# Refining a minibinder against an McjB-family protein

The target was an Actinomycetes protein containing a microcin J25-processing protein McjB C-terminal domain. Its binding site combined a largely nonpolar patch, formed by strands, loops and helices, with a rim of arginines.

Target sequence: MTTPAVAEQAPRLPWYRQLAPRCAAGAARLLVRLPPARLHRVLGVVSKGSRPAGYAEVARARRSVVSVSTRCAGLGCLQRSVATVLLCRAHGRWADWCTGFRTEPFGAHAWVEAEGRPVDEPGELSVFRTVLAVRRPDGRRSTSDRPLRPSRGSRS

Starting sequence of the 94-residue helical minibinder: MDLEEEFRRRQRSLARIYRALARLLRRAARRGDDDDDEEEALERVKKAMKRLQGGGGSDDEFMIDFLFFHLRLQELVEAIEEEEERRRRRRRRR

Predicted starting complex, target first:
Amino acid sequence: MTTPAVAEQAPRLPWYRQLAPRCAAGAARLLVRLPPARLHRVLGVVSKGSRPAGYAEVARARRSVVSVSTRCAGLGCLQRSVATVLLCRAHGRWADWCTGFRTEPFGAHAWVEAEGRPVDEPGELSVFRTVLAVRRPDGRRSTSDRPLRPSRGSRS
Amino acid sequence: MDLEEEFRRRQRSLARIYRALARLLRRAARRGDDDDDEEEALERVKKAMKRLQGGGGSDDEFMIDFLFFHLRLQELVEAIEEEEERRRRRRRRR
């Protein structure tokens, strides 16, 4: 593709409100280097003790990450999703972290869910097939398929 | 889902990936102090590919490794496209 990718846009934050999202984006940049099983385990551990976040809270966190990080505004969906859950976790809340495939157009994707639905993702009905996820139960059922589990033996 | 339709979708994704790899190989032949983001993205692709080739044994491990291989390739394509756009901007300033 010769045209540049269309980056998500978000309102600029004052500098003093940029610190937490910038820290979350930086931490996420390091965490996404991990192998999938280790990333899943780390996020699972980080999620313990938190309560599920509401949709508006997750959307706000996601927008903050997009506003401070050009990678998270573009195709860096894995970093964006991890940064969003870390930012929510800093406030004691958890956005469900999801990865999988989108069918139209086909492609790999990482996203966050709240209240059983994807946050700020295009489409009236999300056509995602979840592969790997870290969720905090809230009694509502996600519209995504069941996540797959990584093998623990493959890490040695 | 129909296997033929899934195969065609995978072919289109692979074609974009192969074009990005071809661009990287041409850049590596002209080695210089290239964008660190491109080098990082390439390293992550190499790690993901090695994991996918090594096999995890289970169908779940394969699907997870396949997913992350695609995620790393998408990151690499974006890094290459961003560098090309930066080069276009520099040429316009002259």
């Amino acid at each position: 593709m010769t045209t540049p990718a269309v980056a998500e846009q978000a309102p600029r934050l004052p500098w003093y409100r940029q610190l937490a999202p910038r820290c979350a984006a930086g931490a996420a940049r390091l965490l996404v280097r991990l192998p999938p099983a280790r990333l899943h385990r780390v996020l699972g551990v980080v999620s313990k003790g938190s309560r599920p976040a509401g949709y508006a809270e997750v959307a706000r966190a996601r927008r903050s990450v997009v506003s401070v990080s050009t990678r998270c505004a573009g195709l860096g969906c894995l970093q964006r999703s991890v940064a969003t859950v870390l930012l929510c976790r800093a406030h004691g809340r958890w956005a469900d972290w999801c990865t999988g495939f989108r069918t139209e157009p086909f492609g790999a994707h990482a996203w966050v869910e709240a209240e059983g639905r994807p946050v700020d993702e295009p489409g009236e009905l999300s056509v995602f097939r979840t592969v790997l996820a870290v969720r905090r139960p809230d009694g509502r059922r996600s519209t995504s398929d069941r996540p797959l589990r990584p093998s623990r033996g493959s890490r040695s | 889902m129909d296997l033929e339709e899934e195969f065609r979708r995978r072919q289109r994704s692979l074609a974009r990936i192969y074009r990005a790899l071809a661009r990287l190989l041409r850049r590596a032949a002209r080695r210089g102090d290239d964008d660190d983001d491109e080098e990082e993205a390439l390293e992550r692709v190499k790690k993901a590919m090695k994991r996918l080739q090594g096999g995890g044994g289970s169908d779940d491990e394969f699907m997870i490794d396949f997913l992350f291989f695609h995620l790393r390739l998408q990151e690499l394509v974006e890094a290459i496209e961003e560098e090309e756009e930066r080069r276009r901007r520099r040429r316009r300033r002259r």

All structures and outcomes here are computed predictions, plausible but untested by experiment. Each variant was compared with the parent sequence, meaning the best design up to that point. Substitutions always refer to the binder.

## 1. R44->V/D60->L

Binder R44, in helix 2, sat near the like-charged target R33, while D60, in helix 3, touched target L148. Predicted binding was weaker with this pair.

Neither new residue held a steady contact. The binder shifted, bringing its F7 against target F101 and F106 but separating its F66 and L67 from F101, which may have outweighed any relief of charge repulsion.

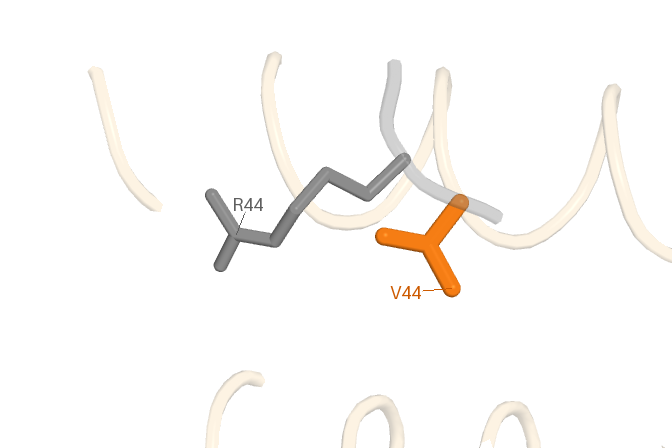
R44->V, with the old binder overlaid on the new pose and no target residue near enough to draw; close-ups show old side chains gray, new ones orange and target residues blue. The close-ups each come from a single predicted structure, whose polar contacts are dashed; the discussion ignores those that don't recur across predictions.

## 2. D37->E/E40->L

Both helix 2 acids formed salt bridges, D37 with target R29 and R71, and E40 with target R29 and R33. The substitutions were predicted to be tolerated, and the parent sequence stayed.

E37 kept both bridges, whereas L40 had no lasting partner. The charge at position 40 therefore appeared dispensable.

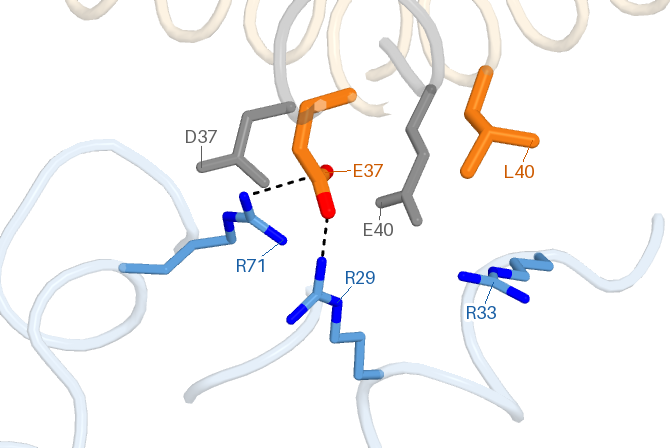
D37->E/E40->L beside target R29, R33 and R71.

## 3. D60->L/L67->V

In helix 3, D60 touched target L148, and L67 lay against target T99, G100, F101, A108 and V131. Predicted binding was essentially unchanged.

In a shifted pose, L60 grazed target V131, and V67 retained target G100, F101 and V131. Binder F68 gained target W97 and T99, perhaps compensating for valine's shorter reach.

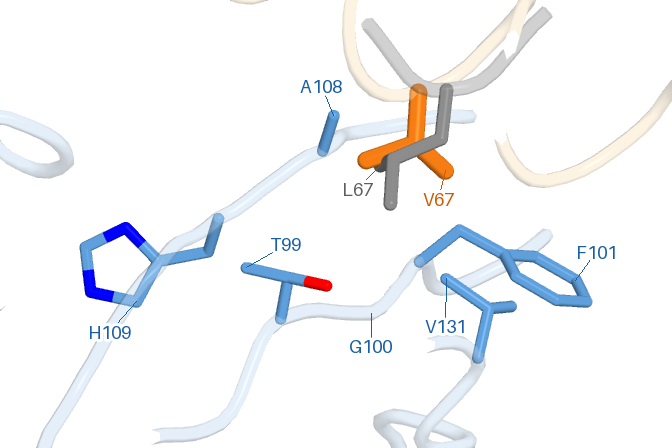
L67->V among target T99, G100, F101, A108, H109 and V131.

## 4. E40->A/L67->V

This variant shortened L67 on the nonpolar patch again and removed the acid that bridged target R29 and R33. The modelled interface neither improved nor deteriorated.

A40 made no steady contact, and V67 kept the same partners as in variant 3. A smaller branched hydrocarbon seemed sufficient there, but neither valine variant was adopted.

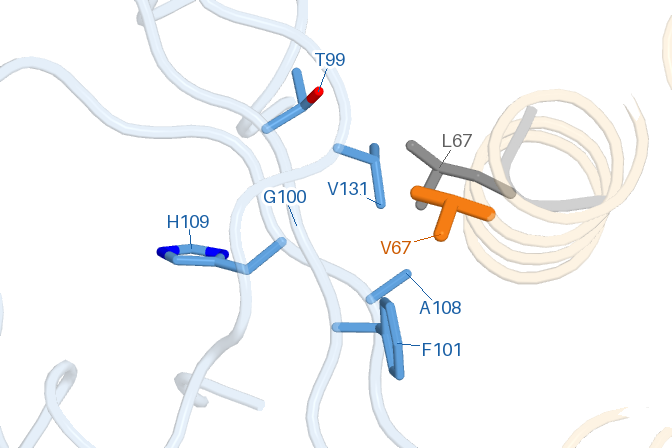
L67->V facing target T99 to F101, A108, H109 and V131.

## 5. E6->Q/E81->V

Neither E6, in helix 1, nor E81, in helix 3, contacted the target consistently. Replacing them was predicted to be advantageous, and both substitutions entered the parent sequence.

The new residues also lacked steady contacts, although binder H70 now met target A108. The contacts do not readily explain the gain.

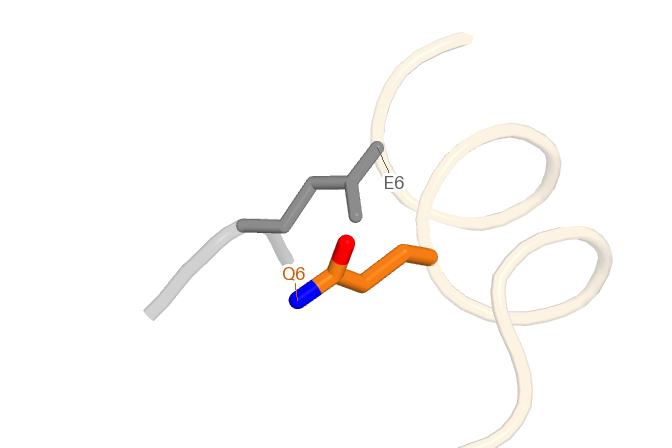
E6->Q, with the old binder overlaid on the new pose and no target residue within drawing distance.

## 6. F68->I/R72->M

In helix 3, F68 rested against target P36, L39 and L132, while R72 hydrogen-bonded to the backbone of target V32 and L34. The pair was predicted to be severely damaging.

The binder could no longer be placed reliably. Isoleucine lacks the broad aromatic face, and methionine cannot replace arginine's hydrogen bonds, so either loss could have been responsible.

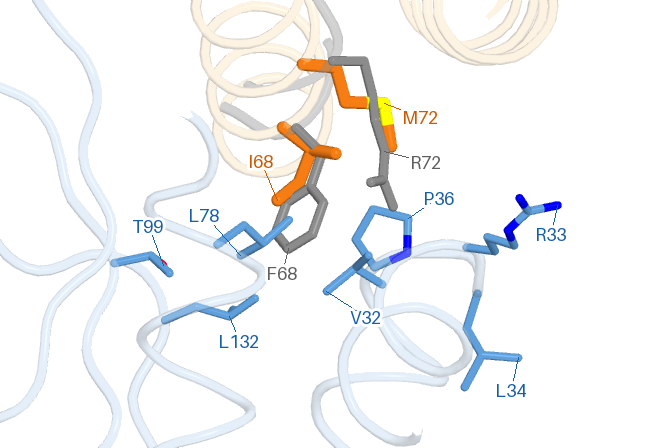
F68->I/R72->M near target V32, L34, P36, L78 and L132.

## 7. R44->Q/H70->D

Binder R44 lay against the positive target R33, and H70, in helix 3, touched target G107 and A108. The modelled interface improved, and both substitutions were carried forward.

Q44 kept the contact with R33 without the like charge, and D70 hydrogen-bonded to the backbone of A108. Either could have helped. Binder R10 and V77 also gained contacts with target G107 and L75, respectively.

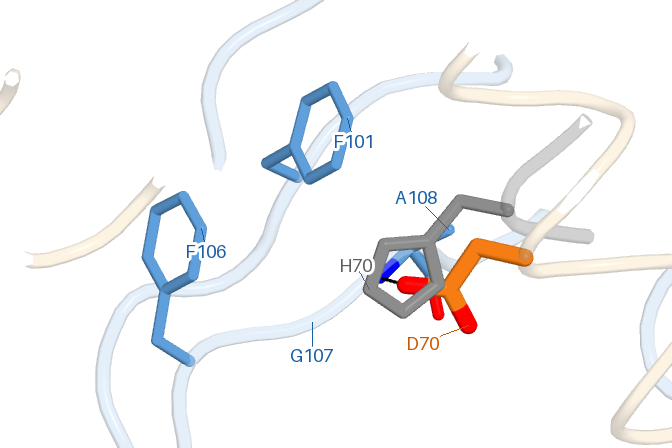
H70->D beside target F101, F106, G107 and A108.

## 8. A41->Q/L76->F

A41, in helix 2, and L76, in helix 3, had no regular target partners. This variant's predicted binding was weaker.

Q41 only brushed target R71 and Q79, and F76 gained no steady contact, leaving the decline unexplained by the interface.

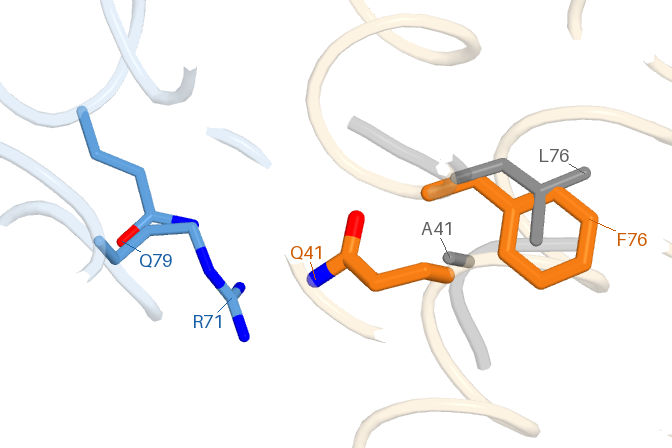
A41->Q/L76->F with target R71 and Q79.

## 9. E40->D/L71->K

Binder E40 formed a salt bridge with target R33, while L71, in helix 3, nestled against target L78, A108 and H109. The modelled interface deteriorated sharply.

No dependable binding arrangement emerged. Since position 40 had accepted leucine and alanine, the likelier cause was lysine's charge in a largely nonpolar setting.

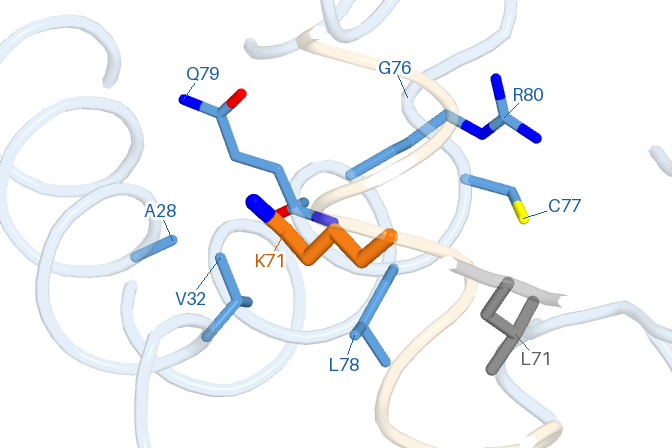
L71->K, overlaid on the earlier pose, near target A28, V32 and G76 to R80.

## 10. Q6->R/R72->V

In the parent sequence, Q6 now touched target F106, and R72 still bonded to the backbone of target V32 and L34. Predicted binding became much weaker.

The binder's placement was uncertain, as in variant 6. Both variants removed R72, suggesting that its hydrogen bonds anchored helix 3, although neither changed it alone.

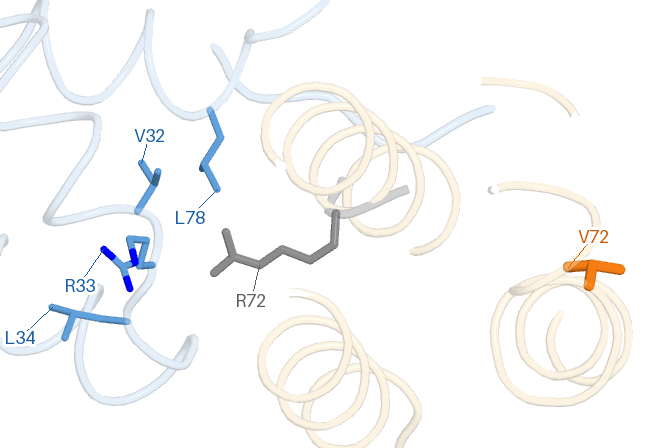
R72->V, overlaid on the earlier pose, beside target V32, R33, L34 and L78.

## 11. L67->M/A79->E

Binder L67 occupied the patch around target F101 and V131, while A79, farther along helix 3, grazed target R71. Together, the substitutions were predicted to be highly damaging.

E79 gained a salt bridge with target R71, but M67 and binder F66 both lost target F101, and binder R10 lost target G107. Flexible methionine may have supported the surrounding packing less well than a branched side chain.

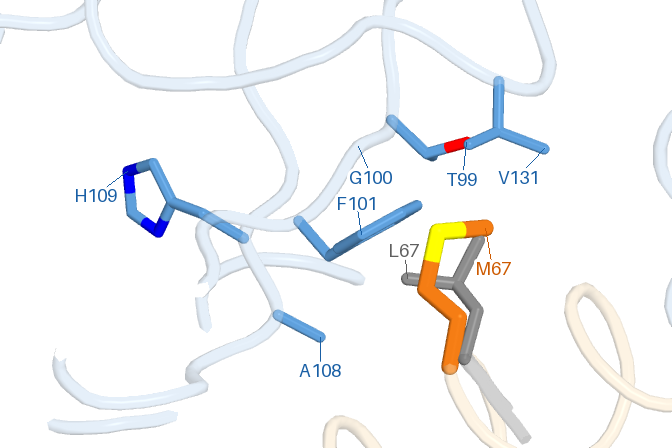
L67->M among target T99, G100, F101, A108, H109 and V131.

## 12. R10->K/Q44->H

R10, in helix 1, lay along target F106 and G107, and binder Q44 touched target R33. A large deterioration of the modelled interface followed.

There was no trustworthy pose to interpret. Lysine preserves charge but lacks arginine's flat guanidinium group, which may have suited that loop; the histidine could also have contributed.

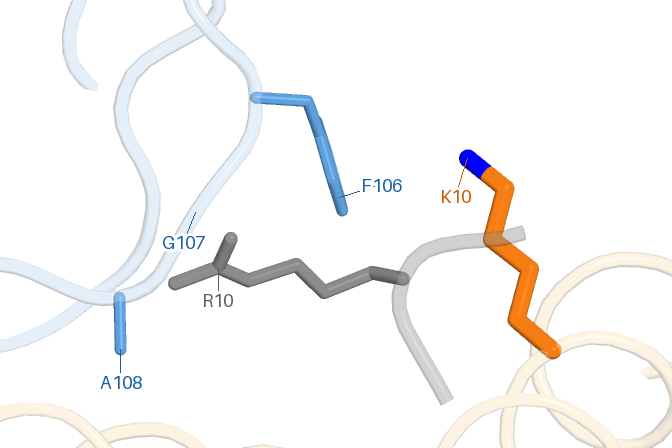
R10->K, overlaid on the earlier pose, beside target F106, G107 and A108.

## 13. L67->H/E75->T

Binder L67 sat on the nonpolar patch, while E75, also in helix 3, made only glancing contact with target V32 and L78. Predicted binding was far weaker.

The binder found no well-defined position. A polar imidazole probably matched target F101 and V131 poorly, though this pair did not isolate its effect.

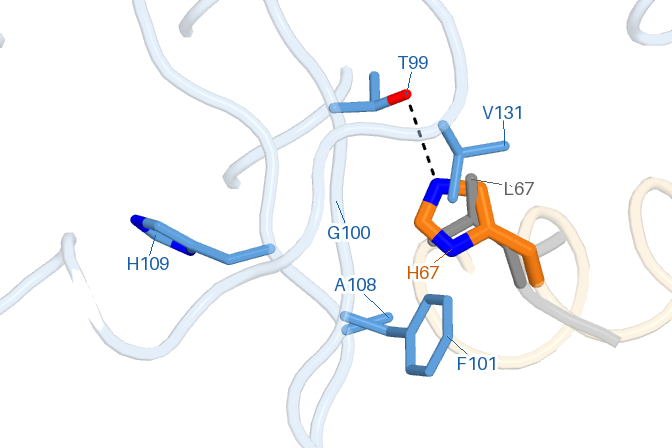
L67->H with target T99 to F101, A108, H109 and V131.

## 14. R10->F/Q74->F

Binder R10 contacted target F106 and G107, and Q74, in helix 3, hydrogen-bonded to the backbone of target A108. Introducing the phenylalanines was predicted to be very damaging.

The complex could not be modelled with confidence. Both substitutions removed hydrogen-bonding groups beside the same target loop, where added hydrophobic bulk was apparently no replacement.

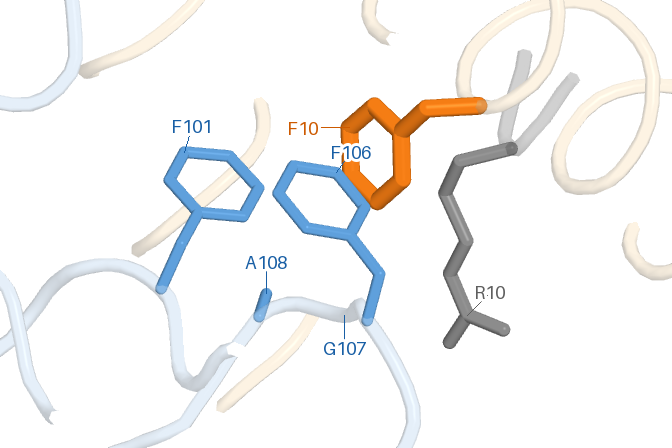
R10->F, overlaid on the earlier pose, near target F101, F106, G107 and A108.

## 15. E4->R/L67->F

E4, in helix 1, had no steady partner, whereas binder L67 spanned target T99 to F101, A108 and V131. The modelled interface deteriorated.

R4 remained unengaged. F67 kept leucine's partners and added target H109, but binder M63 lost target V131 and binder F68 lost target L78. The ring may have displaced its neighbours, offsetting new contacts at the rim.

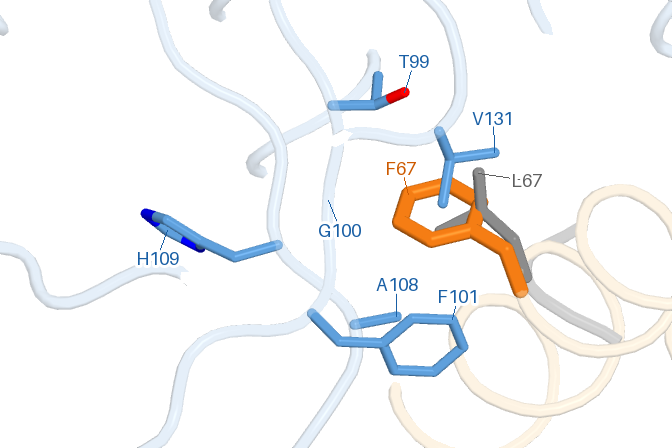
L67->F against target T99, G100, F101, A108, H109 and V131.

## 16. D37->A/D60->A

Binder D37 formed salt bridges with target R29 and R71, and D60 now paired with target R149. With alanine at both positions, predicted binding was much weaker.

All those bridges disappeared, although binder E40 gained one with target R29. Because D60 had been replaced without penalty in variant 3, losing the acid at position 37 probably mattered more.

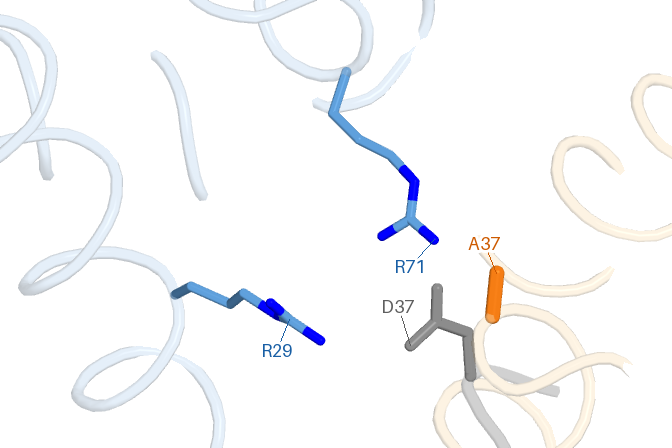
D37->A beside target R29 and R71.

## 17. F7->G/L71->F

F7, in helix 1, leaned on target F101 and F106, while binder L71 met target L78, A108 and H109. This combination was predicted to be strongly damaging.

F71 additionally reached target C77, T99 and A110, but G7 held no contact, and binder R10 lost target F106 and G107. Glycine removes an aromatic surface and destabilizes helices, so helix 1 may have loosened. Crowding by F71 was also possible.

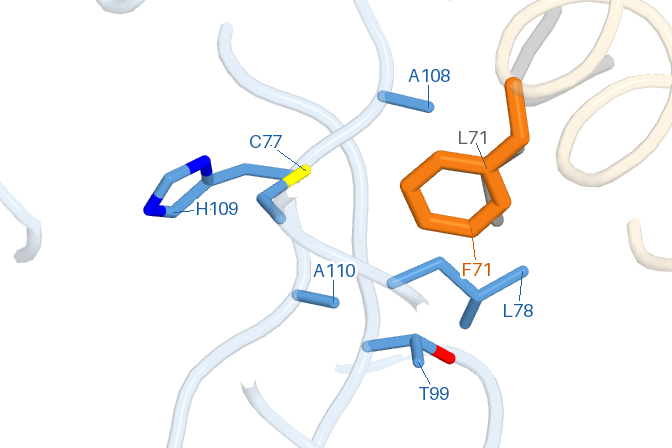
L71->F among target C77, L78, T99 and A108 to A110.

## 18. A41->Q/E75->T

Binder A41 had no steady contact, and E75 skimmed target V32 and L78. Predicted binding was stronger, and both substitutions were kept.

Q41 lightly touched target R71, T75 brushed target R71 and L75, and binder E40 settled against target R33. These modest changes do not clearly explain the gain. Both substitutions had appeared in rejected variants, showing how a pair can obscure the effect of its members.

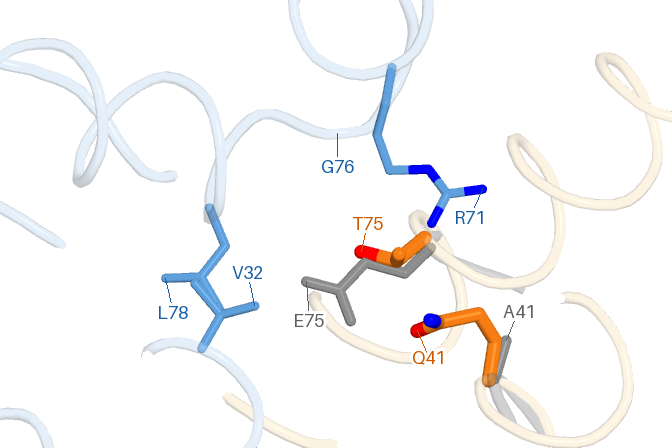
A41->Q/E75->T near target V32, R71, G76 and L78.

## The resulting design

Variant 18 was the best overall, carrying E6->Q/A41->Q/R44->Q/H70->D/E75->T/E81->V. Its predicted binding was far stronger than that of the starting design, and its interface was modelled with confidence.

Final sequence: MDLEEQFRRRQRSLARIYRALARLLRRAARRGDDDDDEEEQLEQVKKAMKRLQGGGGSDDEFMIDFLFFDLRLQTLVEAIVEEEERRRRRRRRR

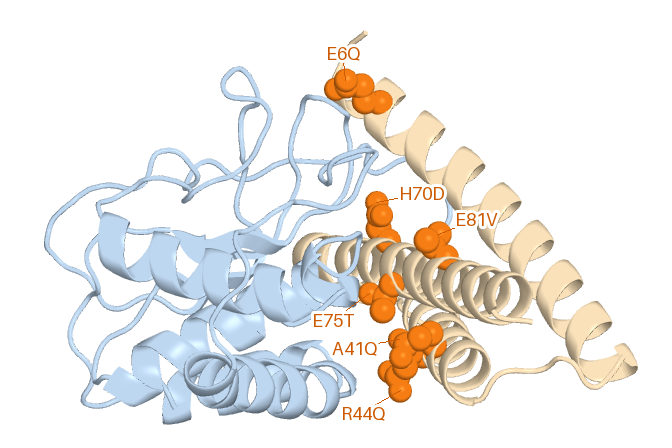
The final complex, with the target pale blue, the binder pale orange and side chains that differ from the start as orange spheres.

## What this target wants from a binder

The predictions favored a hydrophobic face on helix 3, with M63, I64, F66, L67, F68 and L71 covering the surface around target P36, F101, A108, V131 and L132. Position 67 suited leucine or valine, whereas variants carrying methionine, histidine or phenylalanine fared worse. On helix 1, the predictions favored keeping aromatic F7 and arginine R10 against the target's F106 loop.

Around this core, the favored binder side chains hydrogen-bonded to the target backbone: R72 to target V32 and L34, and D70 and Q74 to target A108. Facing the target's arginine rim, the best design had an acid at position 37, where aspartate or glutamate served, a neutral glutamine at 44, and E82 paired with target R71. Binder position 40 was more permissive.

The predictions argued against placing charged or polar groups in the hydrophobic core, removing its flanking hydrogen bonds, or enlarging side chains merely to add contacts. Because substitutions came in pairs, these preferences for individual positions remain inferences.